Editing a nanobody against a VapC family toxin

The target is a type II toxin-antitoxin system VapC family toxin from Aureimonas leprariae.

Target sequence: MKLLLDTHVLVWWLYKPELLSVPARKAINSGDNRLFVSAVSAYEIAAKHRLGKWPEVAELTREFDDILVSQSITSVPIASHQARMAALFHAEHRDPFDRLLAAQALSEEFHLITRDPVFAHFGVLTIW

Starting nanobody, numbered sequentially along its chain: EVQLVESGGGLVQAGGSLRLSCVASGIILSTRTMAWYRQPPGNERDWVATINKEATQYADSVKGRFTVSRDNAKNTLYLQMNSLEPEDTATYYCWDARTQIWGQGTLVTVSS

Backbone model:
């Protein structure tokens, strides 16, 4: 399977793996699965760190791409068709990061590793 | 032009069963992420189930009672609904993720 990690799942897997559910940890550790992280998460991590809202991600903010490579995680850029899809969802959920992540999961056929039930309402297949 | 046409709705007694169909044209259904949604009277659309080539996932409220399947030869998506409850009363829609197109809906009424 292709697994897209939501932003908090990436940070938990790197720094606090005990916060992951058993199914999420099992899926991430399986050699049959490929791991992906969105450019959306890179932005969210760096922005929250810059604003002082997430001090524990300082290393990740500085070394994002090197850390992803060391963990065999593929970075996913945001395509224009994904951005348009995200904007056009009929759902009332307003968070642009969640909408972009949902659009990427749908268009690339990812399973999203997330505990947030909102993503199923976008039609995204989720693991937690 | 992509079209999704739902059918199979109707009146059914609690505990009964119904099978909904969604006939697709303009897409190859077997290659798509498709979903069923429902809209209870006076409420917003709720997610029911999603299917792609690898997996199927259900809302907790229907898990164990509803089954999504497809017939690739007929380019048709099905929703088998068993052990129906009055709370399942809604207009049911199929949806294609790539185009974000909805069908017209089919009404299911579950009487007590």
């Amino acid at each position: 399977m292709k697994l897209l990690l939501d932003t908090h799942v990436l940070v938990w897997w790197l720094y606090k793996p005990e916060l992951l559910s058993v199914p999420a940890r099992k899926a991430i550790n399986s050699g049959d699965n490929r791991l992906f992280v969105s450019a959306v998460s890179a932005y969210e991590i760096a922005a929250k760190h810059r604003l002082g809202k997430w001090p524990e991600v300082a290393e990740l903010t500085r070394e994002f791409d090197d850390i992803l490579v060391s963990q065999s995680i593929t970075s996913v850029p945001i395509a224009s068709h994904q951005a348009r899809m995200a904007a056009l969802f009929h759902a009332e959920h307003r968070d642009p990061f969640d909408r972009l992540l949902a659009a990427q999961a749908l268009s690339e056929e990812f399973h999203l590793i997330t505990r947030d039930p909102v993503f199923a309402h976008f039609g995204v297949l989720t693991i937690w | 032009e992509v079209q999704l046409v739902e059918s199979g709705g109707g009146l059914v007694q609690a505990g009964g069963s119904l099978r909904l169909s969604c006939v697709a044209s303009g897409i190859i259904l077997s290659t798509r992420t498709m979903a069923w949604y429902r809209q209870p009277p006076g409420n917003e659309r709720d997610w029911v189930a999603t299917i792609n080539k690898e997996a199927t996932q259900y809302a907790d409220s229907v898990k164990g009672r509803f089954t999504v399947s497809r017939d690739n030869a007929k380019n048709t998506l099905y929703l088998q609904m068993n052990s129906l409850e009055p709370e399942d009363t809604a207009t049911y829609y199929c949806w294609d993720a790539r185009t974000q197109i909805w069908g017209q809906g089919t009404l299911v009424t579950v009487s007590s």

All structures here are modeled, so every effect on binding is a prediction rather than a measurement.

The starting binder is the first reference. In its CDR2 loop, Thr50 hydrogen-bonds to the backbone of target Gly123 and packs against Gly123 and Leu125, while Asn52 also rests on Leu125. What happens with p.Thr50Ser and p.Asn52Glu?

Result: The mutant scores far below the reference and has no reliable pose. Serine keeps the hydroxyl but drops a methyl group, and glutamate brings charge near a nonpolar leucine; either could be costly.

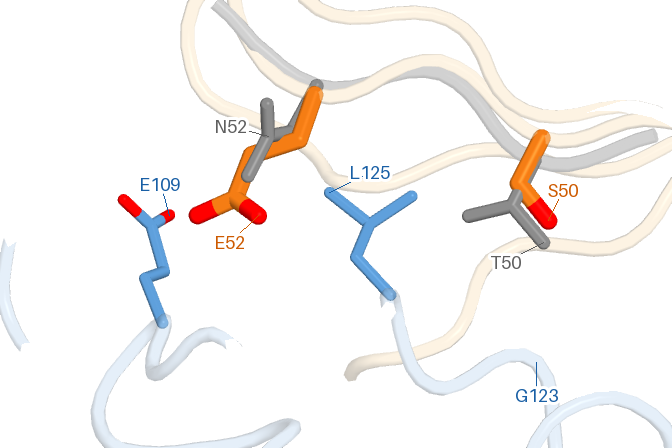
Edits p.Thr50Ser and p.Asn52Glu on the reference pose near target Glu109, Gly123 and Leu125, with old side chains gray, new ones orange and target residues blue. Throughout, dashed lines are the polar contacts of just the one model drawn; the text follows the consensus of the predictions, so the two can differ.

Do the same contacts with target Gly123 and Leu125 tolerate p.Thr50Ala and p.Asn52Gln?

Result: By the model, binding is much less likely, and the placement is uncertain. Neither edit adds charge, so lost bulk at 50 or extra length at 52 may be responsible.

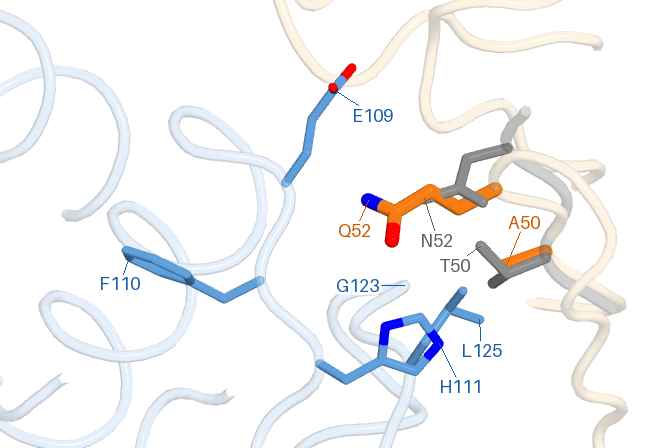
Edits p.Thr50Ala and p.Asn52Gln near target Glu109, His111, Gly123 and Leu125.

Binder Glu54, also in CDR2, only grazes target Met1 and His111. How does p.Glu54Leu fare alongside p.Thr50Ser, beside target Gly123 and Leu125?

Result: The pair is computed to be strongly unfavorable, with no dependable complex. Since Glu54 makes so little contact, suspicion falls on the serine, though it is not tested alone.

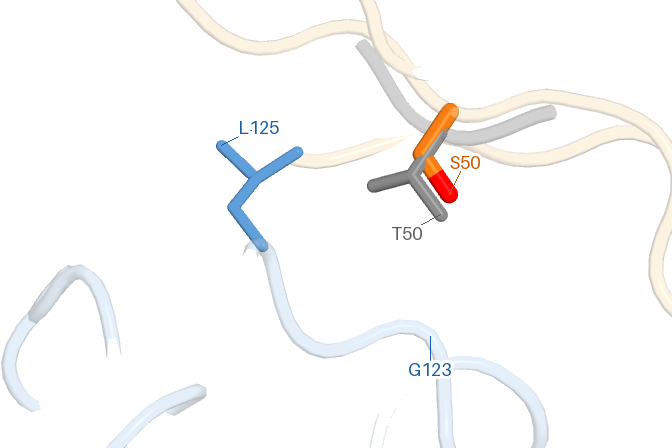
Edit p.Thr50Ser on the reference pose beside target Gly123 and Leu125.

Binder Gln57 in CDR2 packs against target Leu125 and hydrogen-bonds to the backbone and side chain of Thr126. Gln100 in CDR3 lies against target Met85. What follows from p.Gln57Met and p.Gln100Tyr?

Result: A large reduction in affinity is expected, and the binder finds no clear position. Methionine lacks the amide that suits hydrogen bonding to Thr126, though the bulky tyrosine may contribute too.

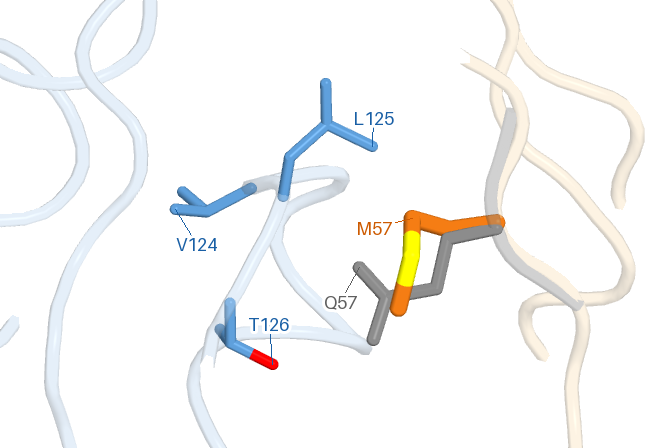
Edit p.Gln57Met on the reference pose beside target Val124, Leu125 and Thr126.

What if p.Thr50Phe puts a ring beside target Gly123 and Leu125, while p.Glu54Gln removes the charge near Met1 and His111?

Result: This mutant scores far below the reference and cannot be placed with confidence. The ring may be too large for a spot so near the target backbone.

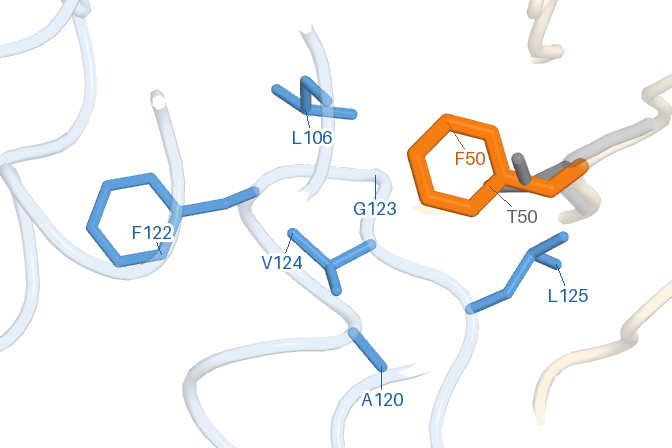
Edit p.Thr50Phe on the reference pose near target Ala120, Gly123 and Leu125.

Binder Thr31 in CDR1 brushes target Glu109, and Asn52 rests on target Leu125. What do p.Thr31Lys and p.Asn52Gly do?

Result: The mutant is more likely to bind, by the model, and becomes the reference. Lys31 still only brushes Glu109, and Gly52 makes little contact with Leu125, so the contacts do not explain the gain. Charge attraction or an easier loop conformation might.

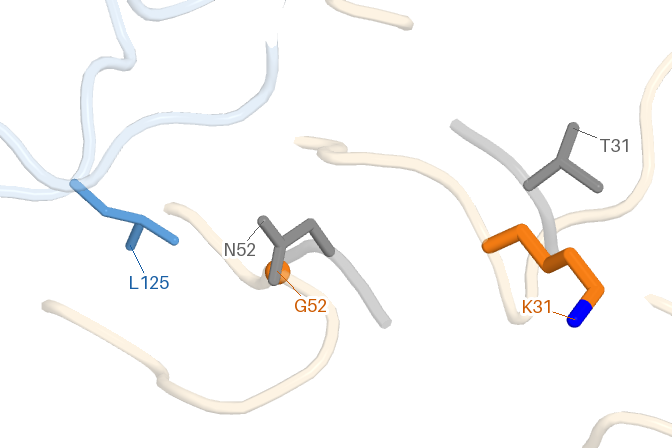
Edits p.Thr31Lys and p.Asn52Gly, with target Leu125.

Binder Glu54 now skims target Met1, and Arg98 in CDR3 lightly touches target Met85 and Glu109. How do p.Glu54Asn and p.Arg98Tyr compare?

Result: Together they are expected to reduce affinity. Asn54 has no consistent contact and Tyr98 only grazes target Ser107, although binder Ala55 gains packing against target Leu125. Losing a positive charge near Glu109 is a plausible cause.

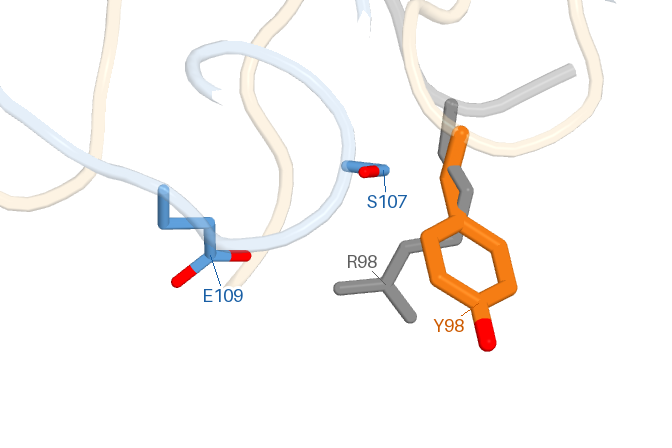
Edit p.Arg98Tyr near target Ser107 and Glu109.

In CDR3, binder Trp95 packs against target Leu106, while Ala97 is in faint contact with Met85 and Leu106. What comes of p.Trp95Phe and p.Ala97Val?

Result: The computed effect is very unfavorable, leaving no trustworthy pose. The smaller ring may cover Leu106 less well, or valine may distort the loop.

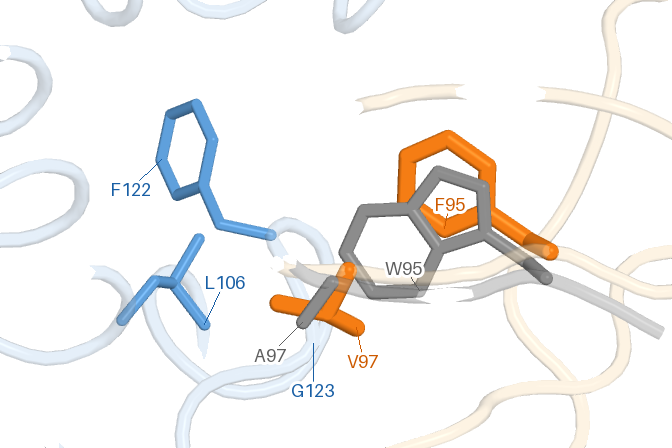
Edits p.Trp95Phe and p.Ala97Val near target Leu106, Phe122 and Gly123.

Binder Gly52 just reaches target Leu125, and Arg98 skims Met85 and Glu109. What is the effect of p.Gly52Lys with p.Arg98Asn?

Result: The mutant scores far below the reference. Lys52 packs against target Glu109 and Leu125, but Asn98 has no lasting contact, and binder Trp95 loses its packing on target Leu106. The added contact in CDR2 apparently cannot offset a loosened CDR3.

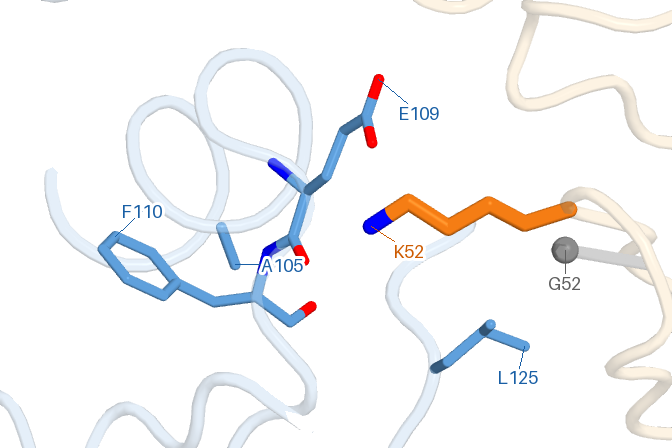
Edit p.Gly52Lys near target Ala105, Glu109, Phe110 and Leu125.

Binder Glu54 grazes target Met1, and its neighbor Ala55 packs against target His111. How do the larger side chains of p.Glu54Tyr and p.Ala55Leu fare?

Result: By the model, binding is less likely. Tyr54 packs against target Met1 and His111, and Leu55 against His111, Leu125 and Ile127. The contacts do not account for the loss, a reminder that broader packing need not improve a design.

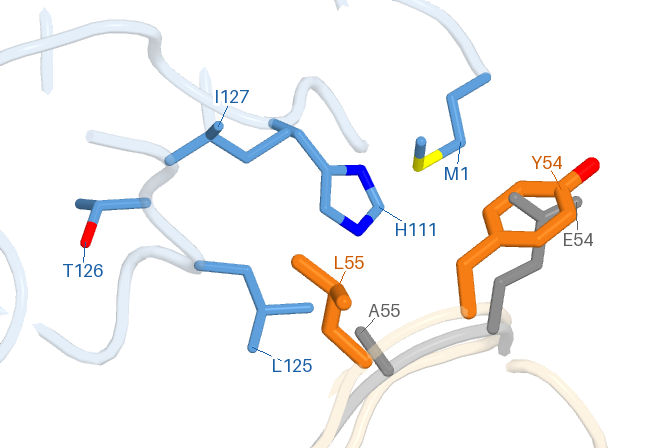
Edits p.Glu54Tyr and p.Ala55Leu near target Met1, His111, Leu125 and Ile127.

With binder Gly52 close to target Leu125 and Ala55 against His111, what do p.Gly52Asp and p.Ala55Gly bring?

Result: The pair is computed to be unfavorable. Asp52 hydrogen-bonds to target His111 and packs against Leu125, binder Glu54 settles on His111, and Gly55 merely brushes Leu125. Giving up glycine at 52 or packing at 55 may outweigh these additions.

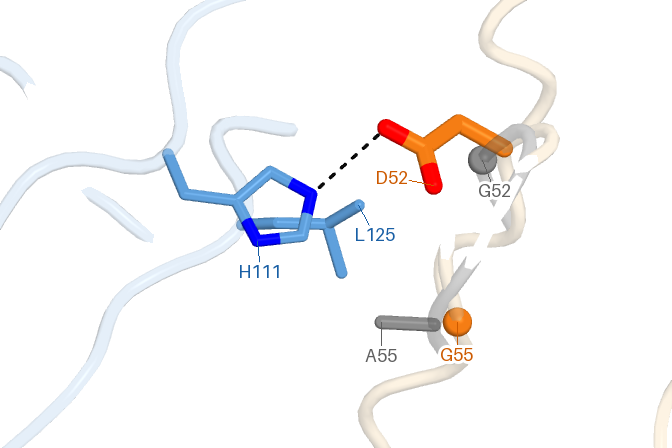
Edits p.Gly52Asp and p.Ala55Gly beside target His111 and Leu125.

Binder Thr33 in CDR1 only just reaches target Gly123, and Lys53 in CDR2 has no regular contact. What happens with p.Thr33Gln and p.Lys53Ile?

Result: These edits are expected to enhance affinity, and the mutant becomes the reference. Gln33 hydrogen-bonds to the backbone of target Gly123 and packs against Leu125, while Ile53 makes no consistent contact. Glutamine's longer reach is the likelier explanation, although an indirect effect of isoleucine remains possible.

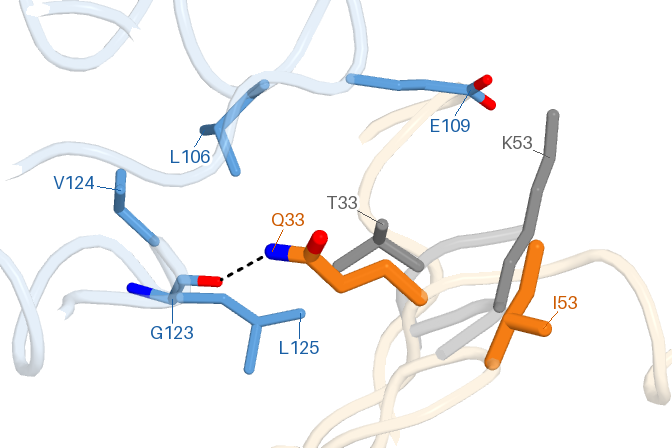
Edits p.Thr33Gln and p.Lys53Ile, with target Gly123, Val124 and Leu125.

Binder Gln33 now bonds to target Gly123, and both it and Thr50 pack against Leu125. How does the interface respond to p.Gln33Tyr and p.Thr50Ser?

Result: The model makes binding far less likely and offers no firm pose. Tyrosine may not reproduce the amide's hydrogen bond, and serine offers Leu125 less surface.

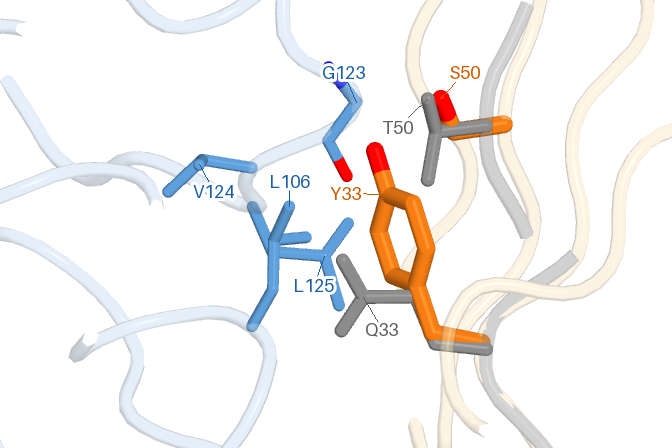
Edits p.Gln33Tyr and p.Thr50Ser on the reference pose near target Leu106, Gly123 and Leu125.

Binder Gly52 and Ala97 lightly touch target Leu125 and Leu106, respectively. What do the small edits p.Gly52Ser and p.Ala97Gly do?

Result: The mutant scores far below the reference, with its position unresolved. Such faint contacts explain little, so the cause may lie in loop shape, which adding or removing glycine can alter.

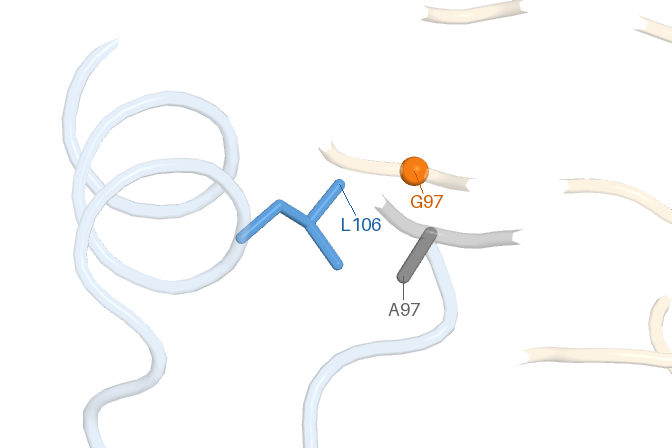
Edit p.Ala97Gly beside target Leu106.

Binder Gln33 bonds to target Gly123 and shares Leu125 with Thr50. What if p.Gln33Met accompanies p.Thr50Ser?

Result: Affinity is expected to fall sharply, and no convincing pose emerges. Methionine has glutamine's reach without its hydrogen-bond donor. However, every mutant with Ser50 has fared poorly, so position 33 cannot be singled out.

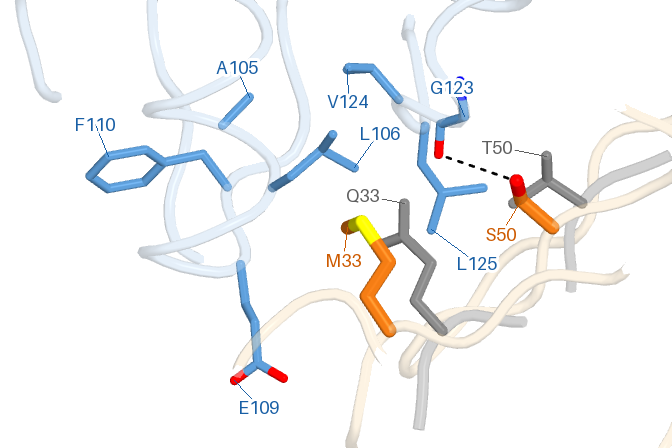
Edits p.Gln33Met and p.Thr50Ser near target Leu106, Glu109, Gly123 and Leu125.

In the reference, binder Thr50 packs against target Leu125, and Arg98 now forms a salt bridge with target Glu109. What follows from p.Thr50Asn and p.Arg98Ile?

Result: The computed effect is strongly unfavorable. Asn50 hydrogen-bonds to the backbone of target Ala120 and Val124 and packs against Gly123, while Ile98 only grazes Glu109. The new bonds probably fail to repay the lost salt bridge and Leu125 packing.

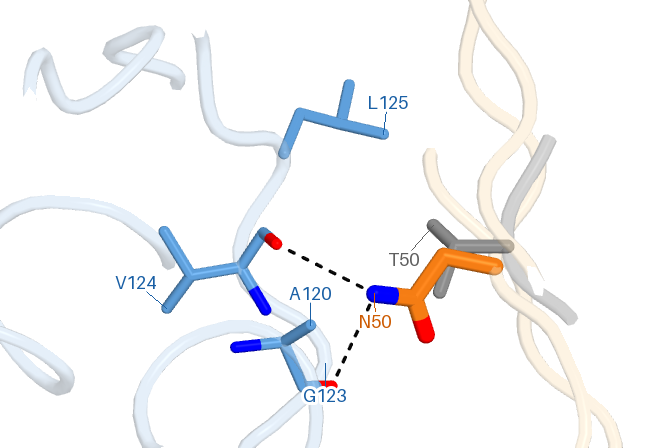
Edit p.Thr50Asn beside target Ala120, Gly123, Val124 and Leu125.

Binder Thr50 rests on target Leu125, and Ala55 now only skims His111 and Leu125. How do p.Thr50Ile and p.Ala55Arg fare?

Result: The mutant scores above the reference and replaces it. Ile50 packs against target Ala120, Gly123 and Leu125. Arg55 packs against target Met1 and His111 and hydrogen-bonds to the Thr126 backbone. Elsewhere, binder Asp46 gains a hydrogen bond to target His121, while binder Gln57 stops packing against Leu125. Isoleucine keeps threonine's branching next to the backbone and adds nonpolar surface, and arginine has a polar tip that leucine and glycine lack. Either edit could supply the gain.

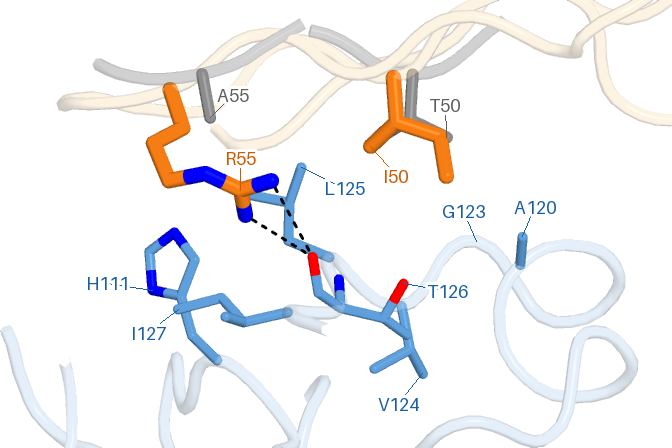
Edits p.Thr50Ile and p.Ala55Arg near target His111, Ala120, Gly123, Leu125 and Thr126.

Binder Ala97 brushes target Leu106, and Gln100 now lightly touches Phe89 and Leu106. What do p.Ala97Ile and p.Gln100Met do?

Result: By the model, the mutant is much less likely to bind and has no reliable placement. Mutants with larger and smaller residues at 97 have all lost ground, suggesting that alanine suits the loop, though each carried another edit.

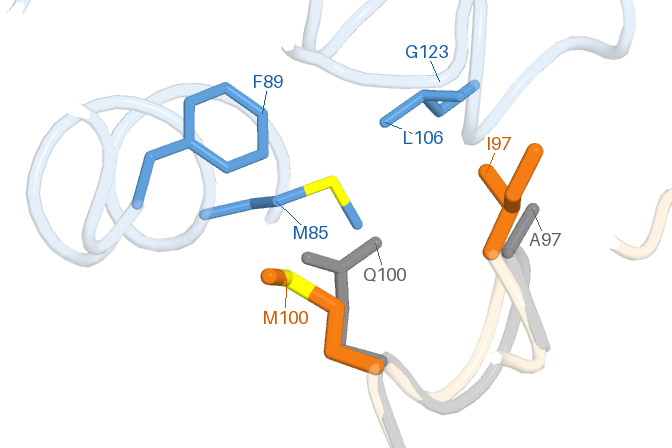
Edits p.Ala97Ile and p.Gln100Met on the reference pose near target Met85, Phe89 and Leu106.

The best design overall carries p.Thr31Lys, p.Thr33Gln, p.Thr50Ile, p.Asn52Gly, p.Lys53Ile and p.Ala55Arg. It scores far above the start, and its interface is predicted with confidence.

Final sequence: EVQLVESGGGLVQAGGSLRLSCVASGIILSKRQMAWYRQPPGNERDWVAIIGIERTQYADSVKGRFTVSRDNAKNTLYLQMNSLEPEDTATYYCWDARTQIWGQGTLVTVSS

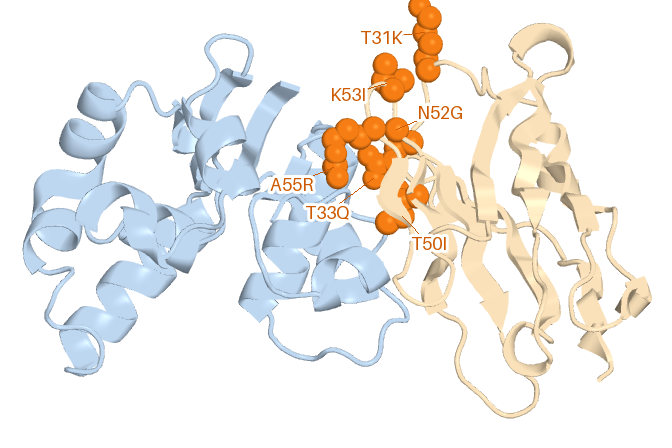
The final complex, with the target pale blue, the binder pale orange and side chains that differ from the start as orange spheres.

What does this target want from a binder? The predictions favor a mix of backbone hydrogen bonds and fitted packing along target Ala120 to Thr126. Binder Gln33 bonds to the backbone of Gly123, and Arg55 and Gln57 to that of Thr126, while the branched, nonpolar Ile50 covers Ala120, Gly123 and Leu125. In the binder's framework, never edited here, Tyr37 bonds to the backbone of target His121 and Gly123, Asp46 bonds to His121, and Trp47 packs against Ala120 and His121. Framework Glu44 sits near the like-charged target Glu92, a possible weakness that remains untested.

The predictions also favor keeping the binder's large Trp95 against target Leu106, its positive Arg98 opposite target Glu109, glycine at 52 and alanine at 97. They argue against small, aromatic or amide replacements at 50, losing the amide at 33 or 57, and adding nonpolar bulk at 54 and 55 merely to gain contact. Because every edit comes paired with another, these preferences for single positions remain inferences.